Shaping a nanobody against a GntR regulatory protein

Our target is the regulatory protein GntR HTH from Desulfovibrionaceae.

Target sequence: MSKKEQALKQLGQIIMDLELKAGDRLPSERKLATKLGVSRNTLHGILHSLEARGLLKIRPGSGCYLRVRISGLQDNPLDITLSPEKVVADQLEAAYMLLPMVAEHAASHIGERQLDELKRCSVDISRSIFQKSPELVWNESLTYFRLMAMGTGNDFLVRTVEQICSCDMAAYDIFFTLEREEREAIFADHIKLLHALRARDEEWAKAITENFFLRMCSILEERENITMTDVVYRALRERAEQNGGEDA

Starting nanobody, numbered sequentially along the chain: QVQLQESGGGLVQPGGSLRLSCAASGFTFLIQAVGWFRQAPGKEREFVAASNSKDGSTNYADSVKGRFTISTDNAKNTVYLQMNSLNSGDTAVYYCAADWTYVKYPDYAEFYSYWGQGTQVTVSS

A model of the two together, with the target as the first chain:
């Protein structure tokens, strides 16, 4: 277990032992660094990582505040020691399971203004893919799915999509390593989804979104040797069985 | 990913027949739609035929209905285009296309994510 991983486990235990609640202030950075046996630079990195994940809020000059309720259901209540590969696999599983239903629902509800904005996002995605601007590609893809989710009229679905598609450096690395043909296939999925939403075709919107995330999973497994989750592998196997050995 | 390679093109006389093949490799078990497009010199690429494997439906351009037949052999990962009663208007480069999602509008080339390099068919006396 790395020094950072040990410090995260101990920090979670300190929060549990102190019975801190959402809104409560953590002990000072100096006290925490001493208690955890890490440098202040290491602790600073840990705290900013937890703030980026929404677990804490750092208020300069005032302190660091807990934003969420901590549960004793896990070995480490602040378990953010997941490898980048695990984070991406979990992210794609969640996207595969949930975003297709958001797309299905959006097909019935999305307005023409939002459809026009999705069209502009699709053009921007295409431009960013050719220019190898990974920050722009991911941000524009997030905007695309956020606009789609806004089309449902449900703020919790929008927040769910934002959480699943949060900015993560591992996700950006995918776009740096994609072949041109892979990038073009991904863009084609956005174009197809736009057409399905304009046509109010719920089933097609759902199917396109499922395949988009399965394509991302297959690319990552093939190119980055990332192990996907059981849900993803079952979906891939079911499609293999549907396509296997029937025609004469 | 998916790679497609066409074969079976060539020179044929008017009224003749050809059978085009498209061999697929890679993640072919995910393919749910296949199609054929063609492009004559100086013209835009046009739809020829498509098949959605999920429901077995087929679609043809009006100019080829009754003369061309699309079929698939999933055991061999191969798509076929049987072309009968060929005329000079059928001279073109023929492209195989595929997608992981069934294609609701099979004549829209932008809905196919994977493409072959094409095979030349020439109909001349």
């Amino acid at each position: 277990m790395s020094k950072k991983e040990q410090a995260l486990k101990q920090l979670g235990q300190i929060i549990m032992d102190l019975e801190l609640k959402a809104g409560d202030r953590l002990p000072s950075e100096r006290k925490l660094a001493t208690k955890l046996g890490v440098s202040r630079n290491t602790l600073h990195g840990i705290l900013h990582s937890l703030e980026a994940r929404g677990l804490l809020k750092i208020r300069p000059g005032s302190g660091c505040y807990l934003r969420v309720r901590i549960s004793g259901l896990q070995d480490n209540p602040l378990d953010i020691t997941l490898s980048p590969e695990k984070v991406v696999a979990d992210q794609l599983e969640a996207a595969y399971m949930l975003l297709p239903m958001v797309a299905e629902h959006a097909a019935s509800h999305i307005g023409e203004r939002q459809l026009d904005e999705l069209k502009r996002c699709s053009v921007d995605i295409s431009r960013s893919i050719f220019q190898k601007s990974p920050e722009l590609v991911w941000n524009e893809s997030l905007t695309y799915f956020r606009l789609m989710a806004m089309g449902t009229g449900n703020d919790f679905l929008v927040r769910t999509v934002e959480q699943i598609c949060s900015c993560d450096m591992a996700a950006y690395d995918i776009f740096f390593t994609l072949e041109r043909e892979e990038r073009e296939a991904i863009f084609a999925d956005h174009i197809k989804l736009l057409h399905a939403l304009r046509a109010r075709d719920e089933e097609w919107a759902k199917a396109i979104t499922e395949n988009f995330f399965l394509r991302m999973c297959s690319i990552l497994e093939e190119r980055e040797n990332i192990t996907m989750t059981d849900v993803v592998y079952r979906a891939l196997r079911e499609r293999a069985e549907q396509n296997g050995g029937e025609d004469a | 990913q998916v790679q497609l390679q066409e074969s079976g093109g060539g020179l044929v006389q008017p009224g003749g027949s050809l059978r085009l093949s498209c061999a697929a490799s890679g993640f072919t078990f995910l393919i749910q739609a296949v199609g054929w497009f063609r492009q004559a010199p100086g013209k835009e690429r046009e739809f020829v035929a498509a098949s959605n494997s999920k429901d077995g439906s087929t679609n043809y351009a009006d100019s080829v209905k009754g003369r061309f037949t699309i079929s698939t052999d999933n055991a061999k990962n191969t798509v076929y285009l049987q072309m009968n009663s060929l005329n000079s208007g059928d001279t073109a480069v023929y492209y195989c296309a595929a997608d992981w999602t069934y294609v609701k509008y099979p004549d829209y080339a932008e809905f196919y994510s994977y493409w072959g390099q094409g095979t030349q068919v020439t109909v001349s006396s």

Every structure and outcome here comes from computational prediction, and none has been tested in the laboratory.

We begin with S113G, in the nanobody's CDR3. The starting design has no reliable placement on the target, so we cannot say what Ser113 or any other residue touches. The mutation is computed to be unfavorable. The binder remains unplaced, and we keep the start as the parent sequence, the best design so far.

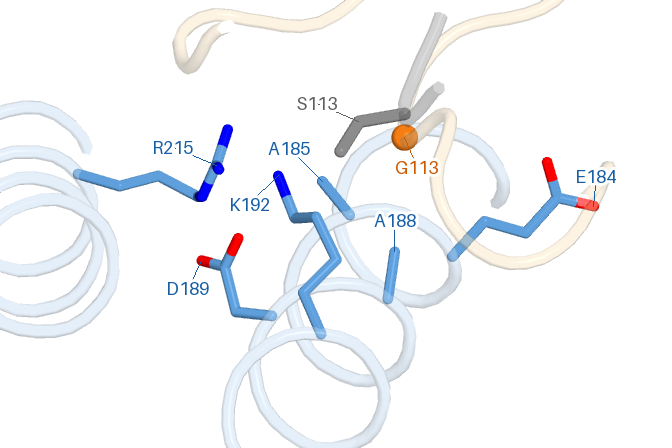
S113G near target Ala185, Asp189 and Lys192, with the old side chain gray, the new one orange and target residues blue. These views use one predicted model apiece and draw its polar contacts as dashes; only those that persist from model to model count as bonds in the text.

Nearby, F111Y adds a hydroxyl to the ring of Phe111. This candidate underperforms in silico, again without a dependable pose to explain why.

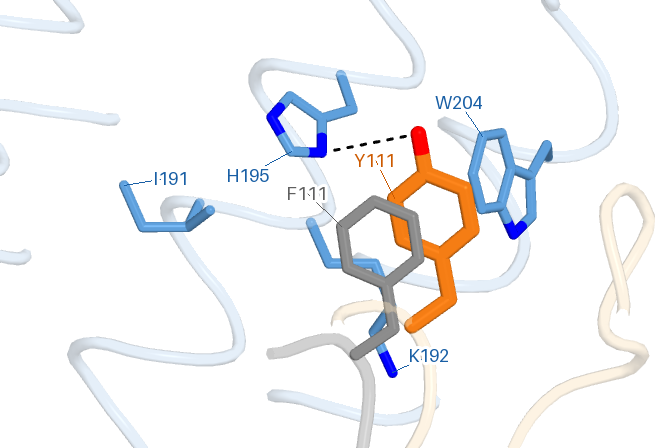
F111Y with target Ile191, Lys192, His195 and Trp204.

W100G+Y102E removes two aromatic rings from CDR3. The pair is computed to be unfavorable. The pose stays uncertain, and we cannot divide the blame.

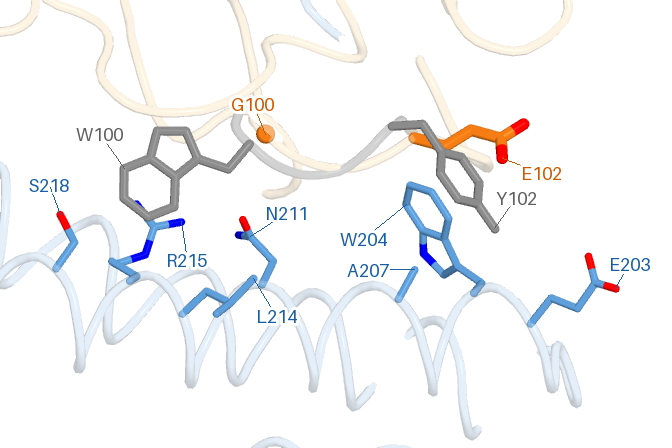
W100G+Y102E with target Trp204, Asn211 and Arg215.

What about Y102E alone? It underperforms in silico and yields no trustworthy pose, so the acid by itself does not help this parent sequence.

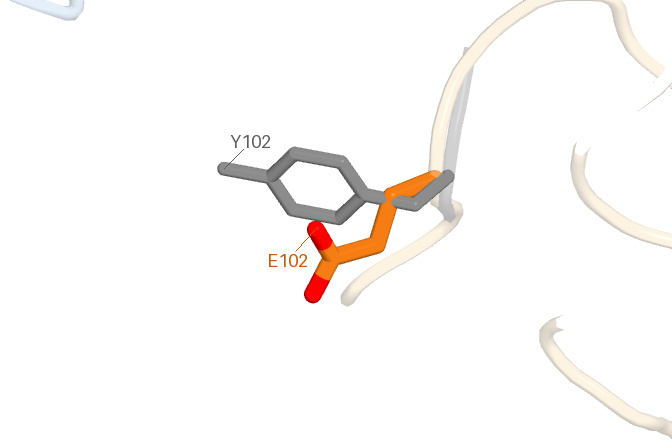
Y102E with the old binder overlaid on the new pose, and no target residue close enough to draw.

In CDR1, I31N exchanges the hydrophobic Ile31 for a polar amide. The computed effect is unfavorable, with no reliable contacts to interpret.

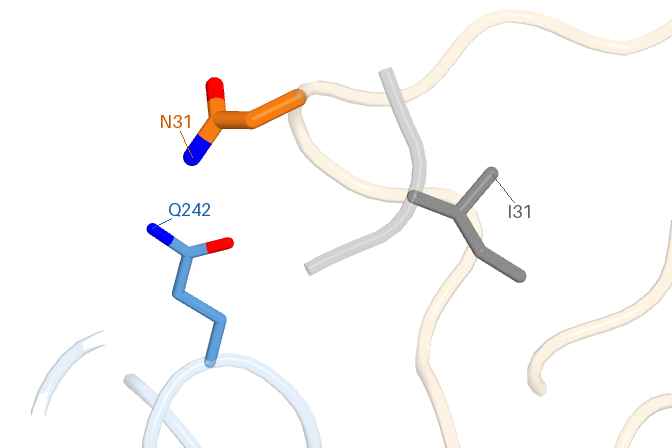
I31N near target Gln242, with the old binder overlaid on the new pose.

I31L keeps that position hydrophobic and moves the branch point. In silico it underperforms too, still without a settled pose, so polarity alone is unlikely to explain both results.

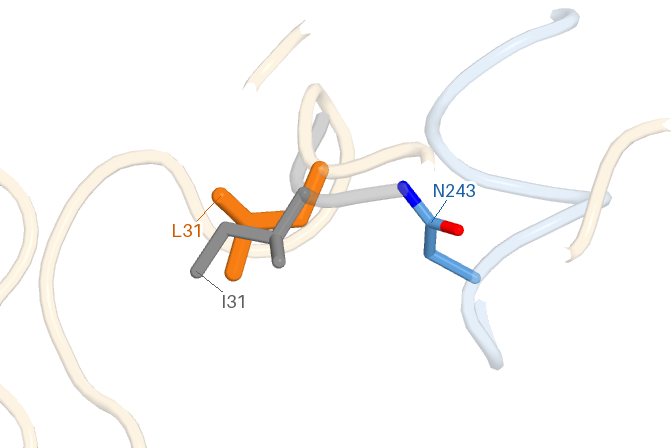
I31L near target Asn243.

Back in CDR3, S113N lengthens a small polar residue. Like the glycine, it is computed to be unfavorable and leaves the placement unresolved.

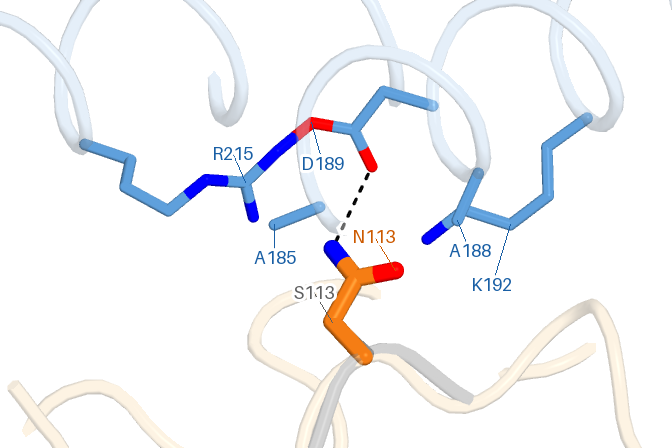
S113N with target Ala185, Asp189, Lys192 and Arg215.

L30A trims Leu30 in CDR1 to a methyl group. This candidate underperforms in silico, and its position is too uncertain to suggest a cause.

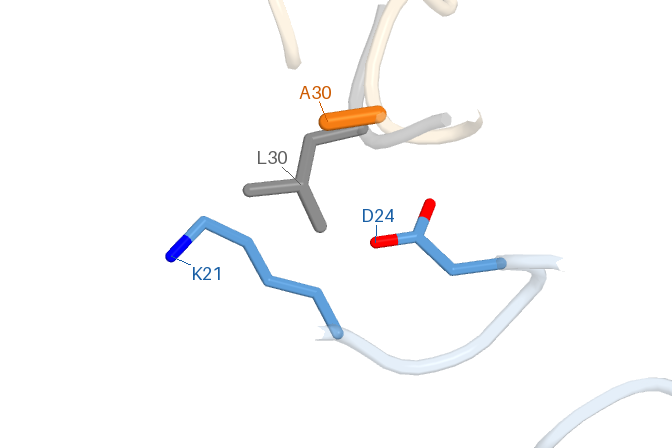
L30A near target Lys21 and Asp24, with the old binder overlaid on the new pose.

Now take F29Y+Y112W, which enlarges aromatic residues in CDR1 and CDR3, neither with known partners. It outperforms the start in silico and becomes the parent sequence. We now have a pose to read: Tyr29 rests against target Ala240, while Trp112 has no consistent partner. That hints at Tyr29, but Trp112 could be shaping its loop, so the credit stays with the pair.

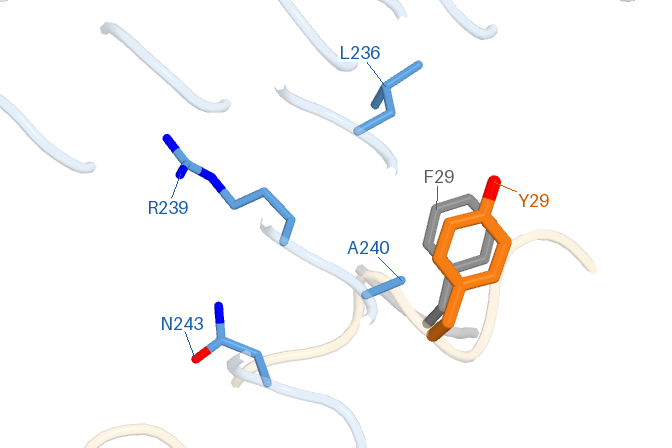
F29Y with target Leu236, Arg239, Ala240 and Asn243.

Next is Y105N+F111Q. Both CDR3 rings lie against target His195 and Trp204, and Phe111 also reaches Ile191 and Lys192. The change is computed to be strongly unfavorable, and the reliable pose disappears. Amides probably cannot replace broad rings on this largely nonpolar patch, though we cannot tell which loss matters more.

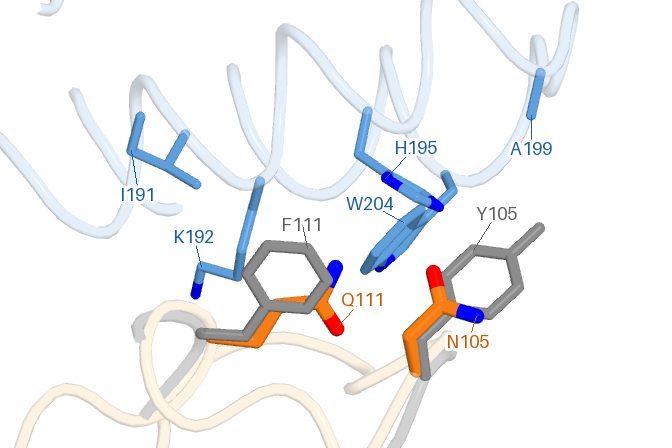
Y105N+F111Q overlaid on the earlier pose, with target Ile191, Lys192, His195 and Trp204.

Consider W100G on its own. Trp100 leans on target Arg215, and its backbone hydrogen-bonds to Asn211. The candidate outperforms the parent sequence by a wide margin in silico, and we carry it forward.

Gly100 only grazes target Asn211 and Arg239, but its surroundings rearrange. Binder Phe27 gains contact with target Ile219, Tyr29 hydrogen-bonds to Ser218, and Leu30 moves from Leu236 and Arg239 onto Arg215. Binder Thr101 loses a hydrogen bond to Asn211. The bulky indole may have kept CDR1 from settling against this helix. The earlier candidate containing W100G also carried Y102E and lacked F29Y+Y112W, so context seems to matter.

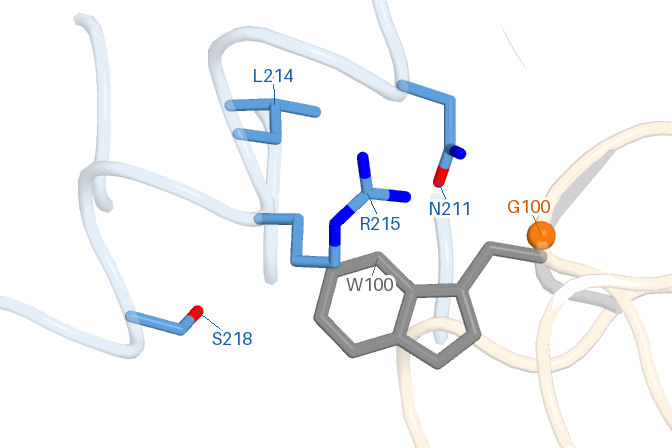
W100G with target Asn211, Leu214, Arg215 and Ser218.

Next door, T101V swaps a hydroxyl for a methyl where Thr101 touches target Ala207 and Ile208. This is computed to be favorable and joins the parent sequence. Val101 keeps those contacts and adds Asn211, while binder Tyr105 settles against target His195. With the threonine's hydrogen bond already gone, a nonpolar group of similar shape probably suits these hydrophobic neighbors better.

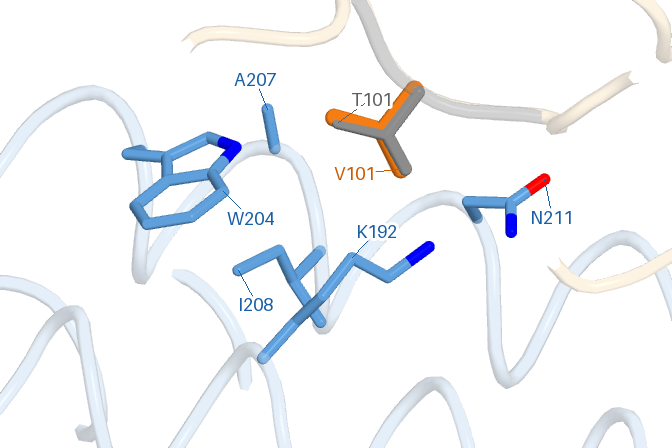
T101V with target Ala207, Ile208 and Asn211.

S53L+Y102E+V103I spans two loops. Ser53 in CDR2 hydrogen-bonds to target Asn243. In CDR3, Tyr102 meets target Trp204 through both packing and a backbone hydrogen bond, while Val103 has no regular partner. Together the mutations outperform the parent sequence in silico, and all three stay.

Leu53 merely brushes Asn243, Glu102 keeps only the backbone bond, and Ile103 still has no regular partner. These contacts do not explain the gain, and no single mutation can claim it. Notice that Y102E, unfavorable in the starting design, is at least tolerated in this company.

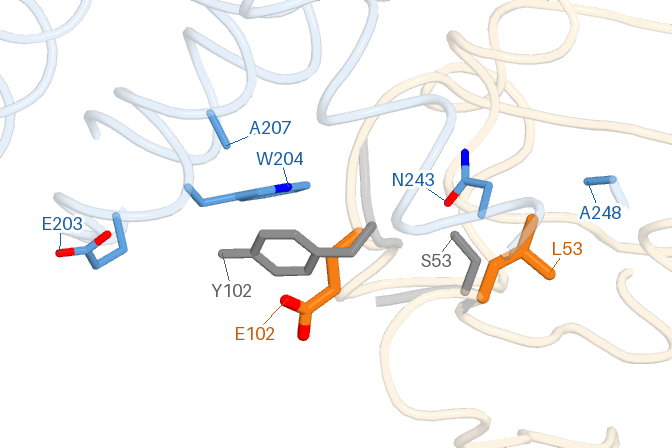
S53L and Y102E with target Glu203, Trp204, Ala207 and Asn243.

D99T removes a charge from CDR3. Asp99 forms a salt bridge with target Lys192, but also sits near the like charge of target Asp189. The mutation is computed to be highly unfavorable, and the binder no longer has a dependable placement. The salt bridge apparently matters much more than the repulsion, although the aspartate may also support the loop's shape.

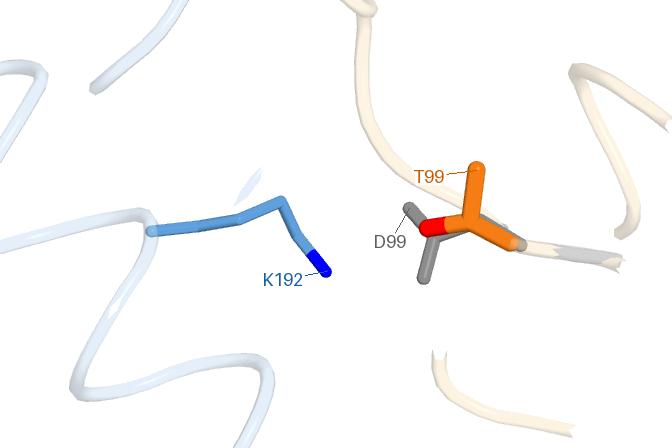
D99T overlaid on the earlier pose, with target Lys192.

L30F puts a ring where Leu30 contacts target Arg215. In silico, it underperforms the parent sequence. Phe30 actually touches more of the target, adding Leu214, Ser218, Leu236 and Arg239, with a backbone hydrogen bond to Arg239. But binder Tyr29 loses its hydrogen bond to Ser218, so the larger residue may gain its contacts by displacing a useful neighbor.

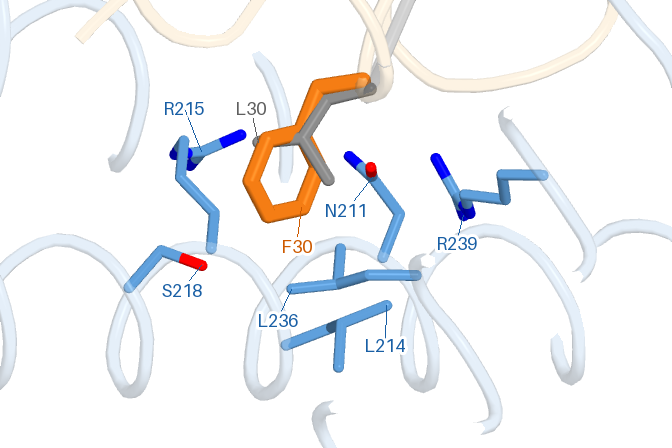
L30F with target Leu214, Arg215, Ser218, Leu236 and Arg239.

Now consider Q32H+Y105H+F111Y. Gln32 in CDR1 skims target Arg239, Gln242 and Asn243. Tyr105 covers His195 and Trp204, while Phe111 packs against those residues, Ile191 and Lys192, with a backbone hydrogen bond to Lys192. The combination is computed to be unfavorable.

His32 remains peripheral, and Tyr111 keeps the phenylalanine's contacts while adding a hydrogen bond to His195. His105, however, loses consistent contact with the target. That smaller, more polar ring is a plausible cause, but these mutations are not separated on this parent sequence.

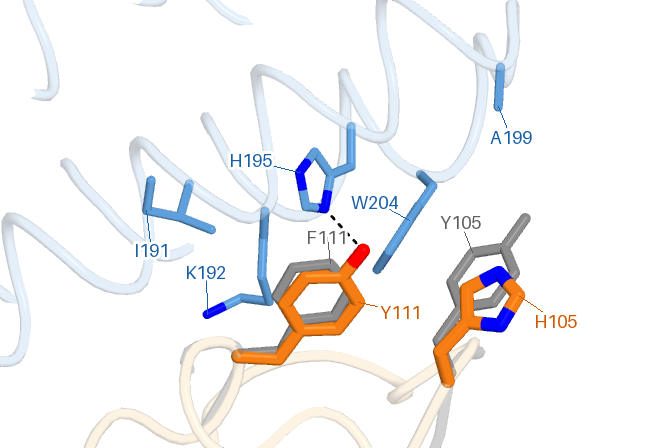
Y105H and F111Y with target Ile191, Lys192, His195 and Trp204.

K104R keeps the positive charge of Lys104, which pairs with target Asp201 and lies along Trp204. It is computed to be essentially neutral, so the parent sequence stands. Arg104 preserves both interactions and adds a salt bridge to Glu203. Either long, basic side chain seems adequate, and the extra pairing brings no evident benefit.

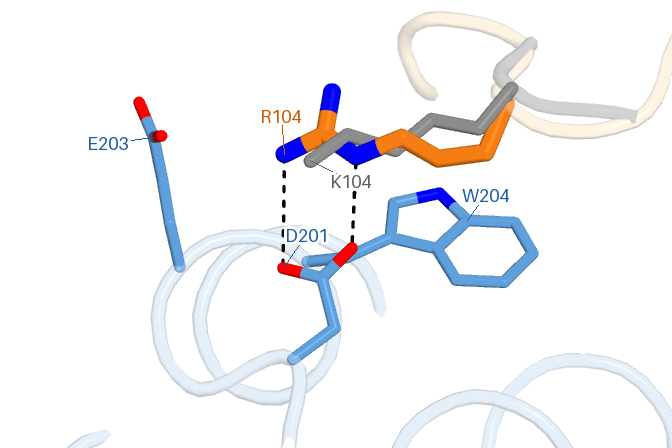
K104R with target Asp201, Glu203 and Trp204.

The best design overall therefore carries F29Y+S53L+W100G+T101V+Y102E+V103I+Y112W. It far outperforms the start in silico, and its predicted interface is confident.

Final sequence: QVQLQESGGGLVQPGGSLRLSCAASGFTYLIQAVGWFRQAPGKEREFVAASNLKDGSTNYADSVKGRFTISTDNAKNTVYLQMNSLNSGDTAVYYCAADGVEIKYPDYAEFWSYWGQGTQVTVSS

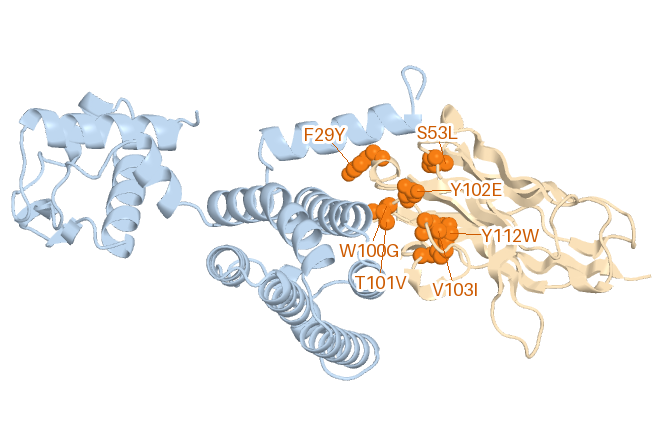
The final complex, with the target pale blue, the binder pale orange and side chains that differ from the start shown as orange spheres.

So what does this target want from a binder? In CDR3, the predictions favor Tyr105 and Phe111 as broad rings over target His195 and Trp204. They favor an acid at binder position 99 facing Lys192, lysine or arginine at 104 facing Asp201, and a compact hydrophobic Val101 against Ala207 and Ile208. At position 100, they strongly prefer glycine to tryptophan once the binder has a pose.

In CDR1, the favored arrangement has Phe27 on target Ser218, Ile219 and Glu222, Tyr29 hydrogen-bonded to Ser218 and packed against Leu236 and Ala240, and a medium-sized Leu30 on Arg215. Backbone hydrogen bonds add support, including those from binder Ile31 to target Asn243, Gly100 to Arg239 and Glu102 to Trp204.

The predictions argue against neutralizing Asp99, replacing both aromatic anchors with amides, or adding bulk at positions 30 and 100. On this surface they favor side chains that leave their neighbors room to fit, and extra contacts alone do not ensure a better design.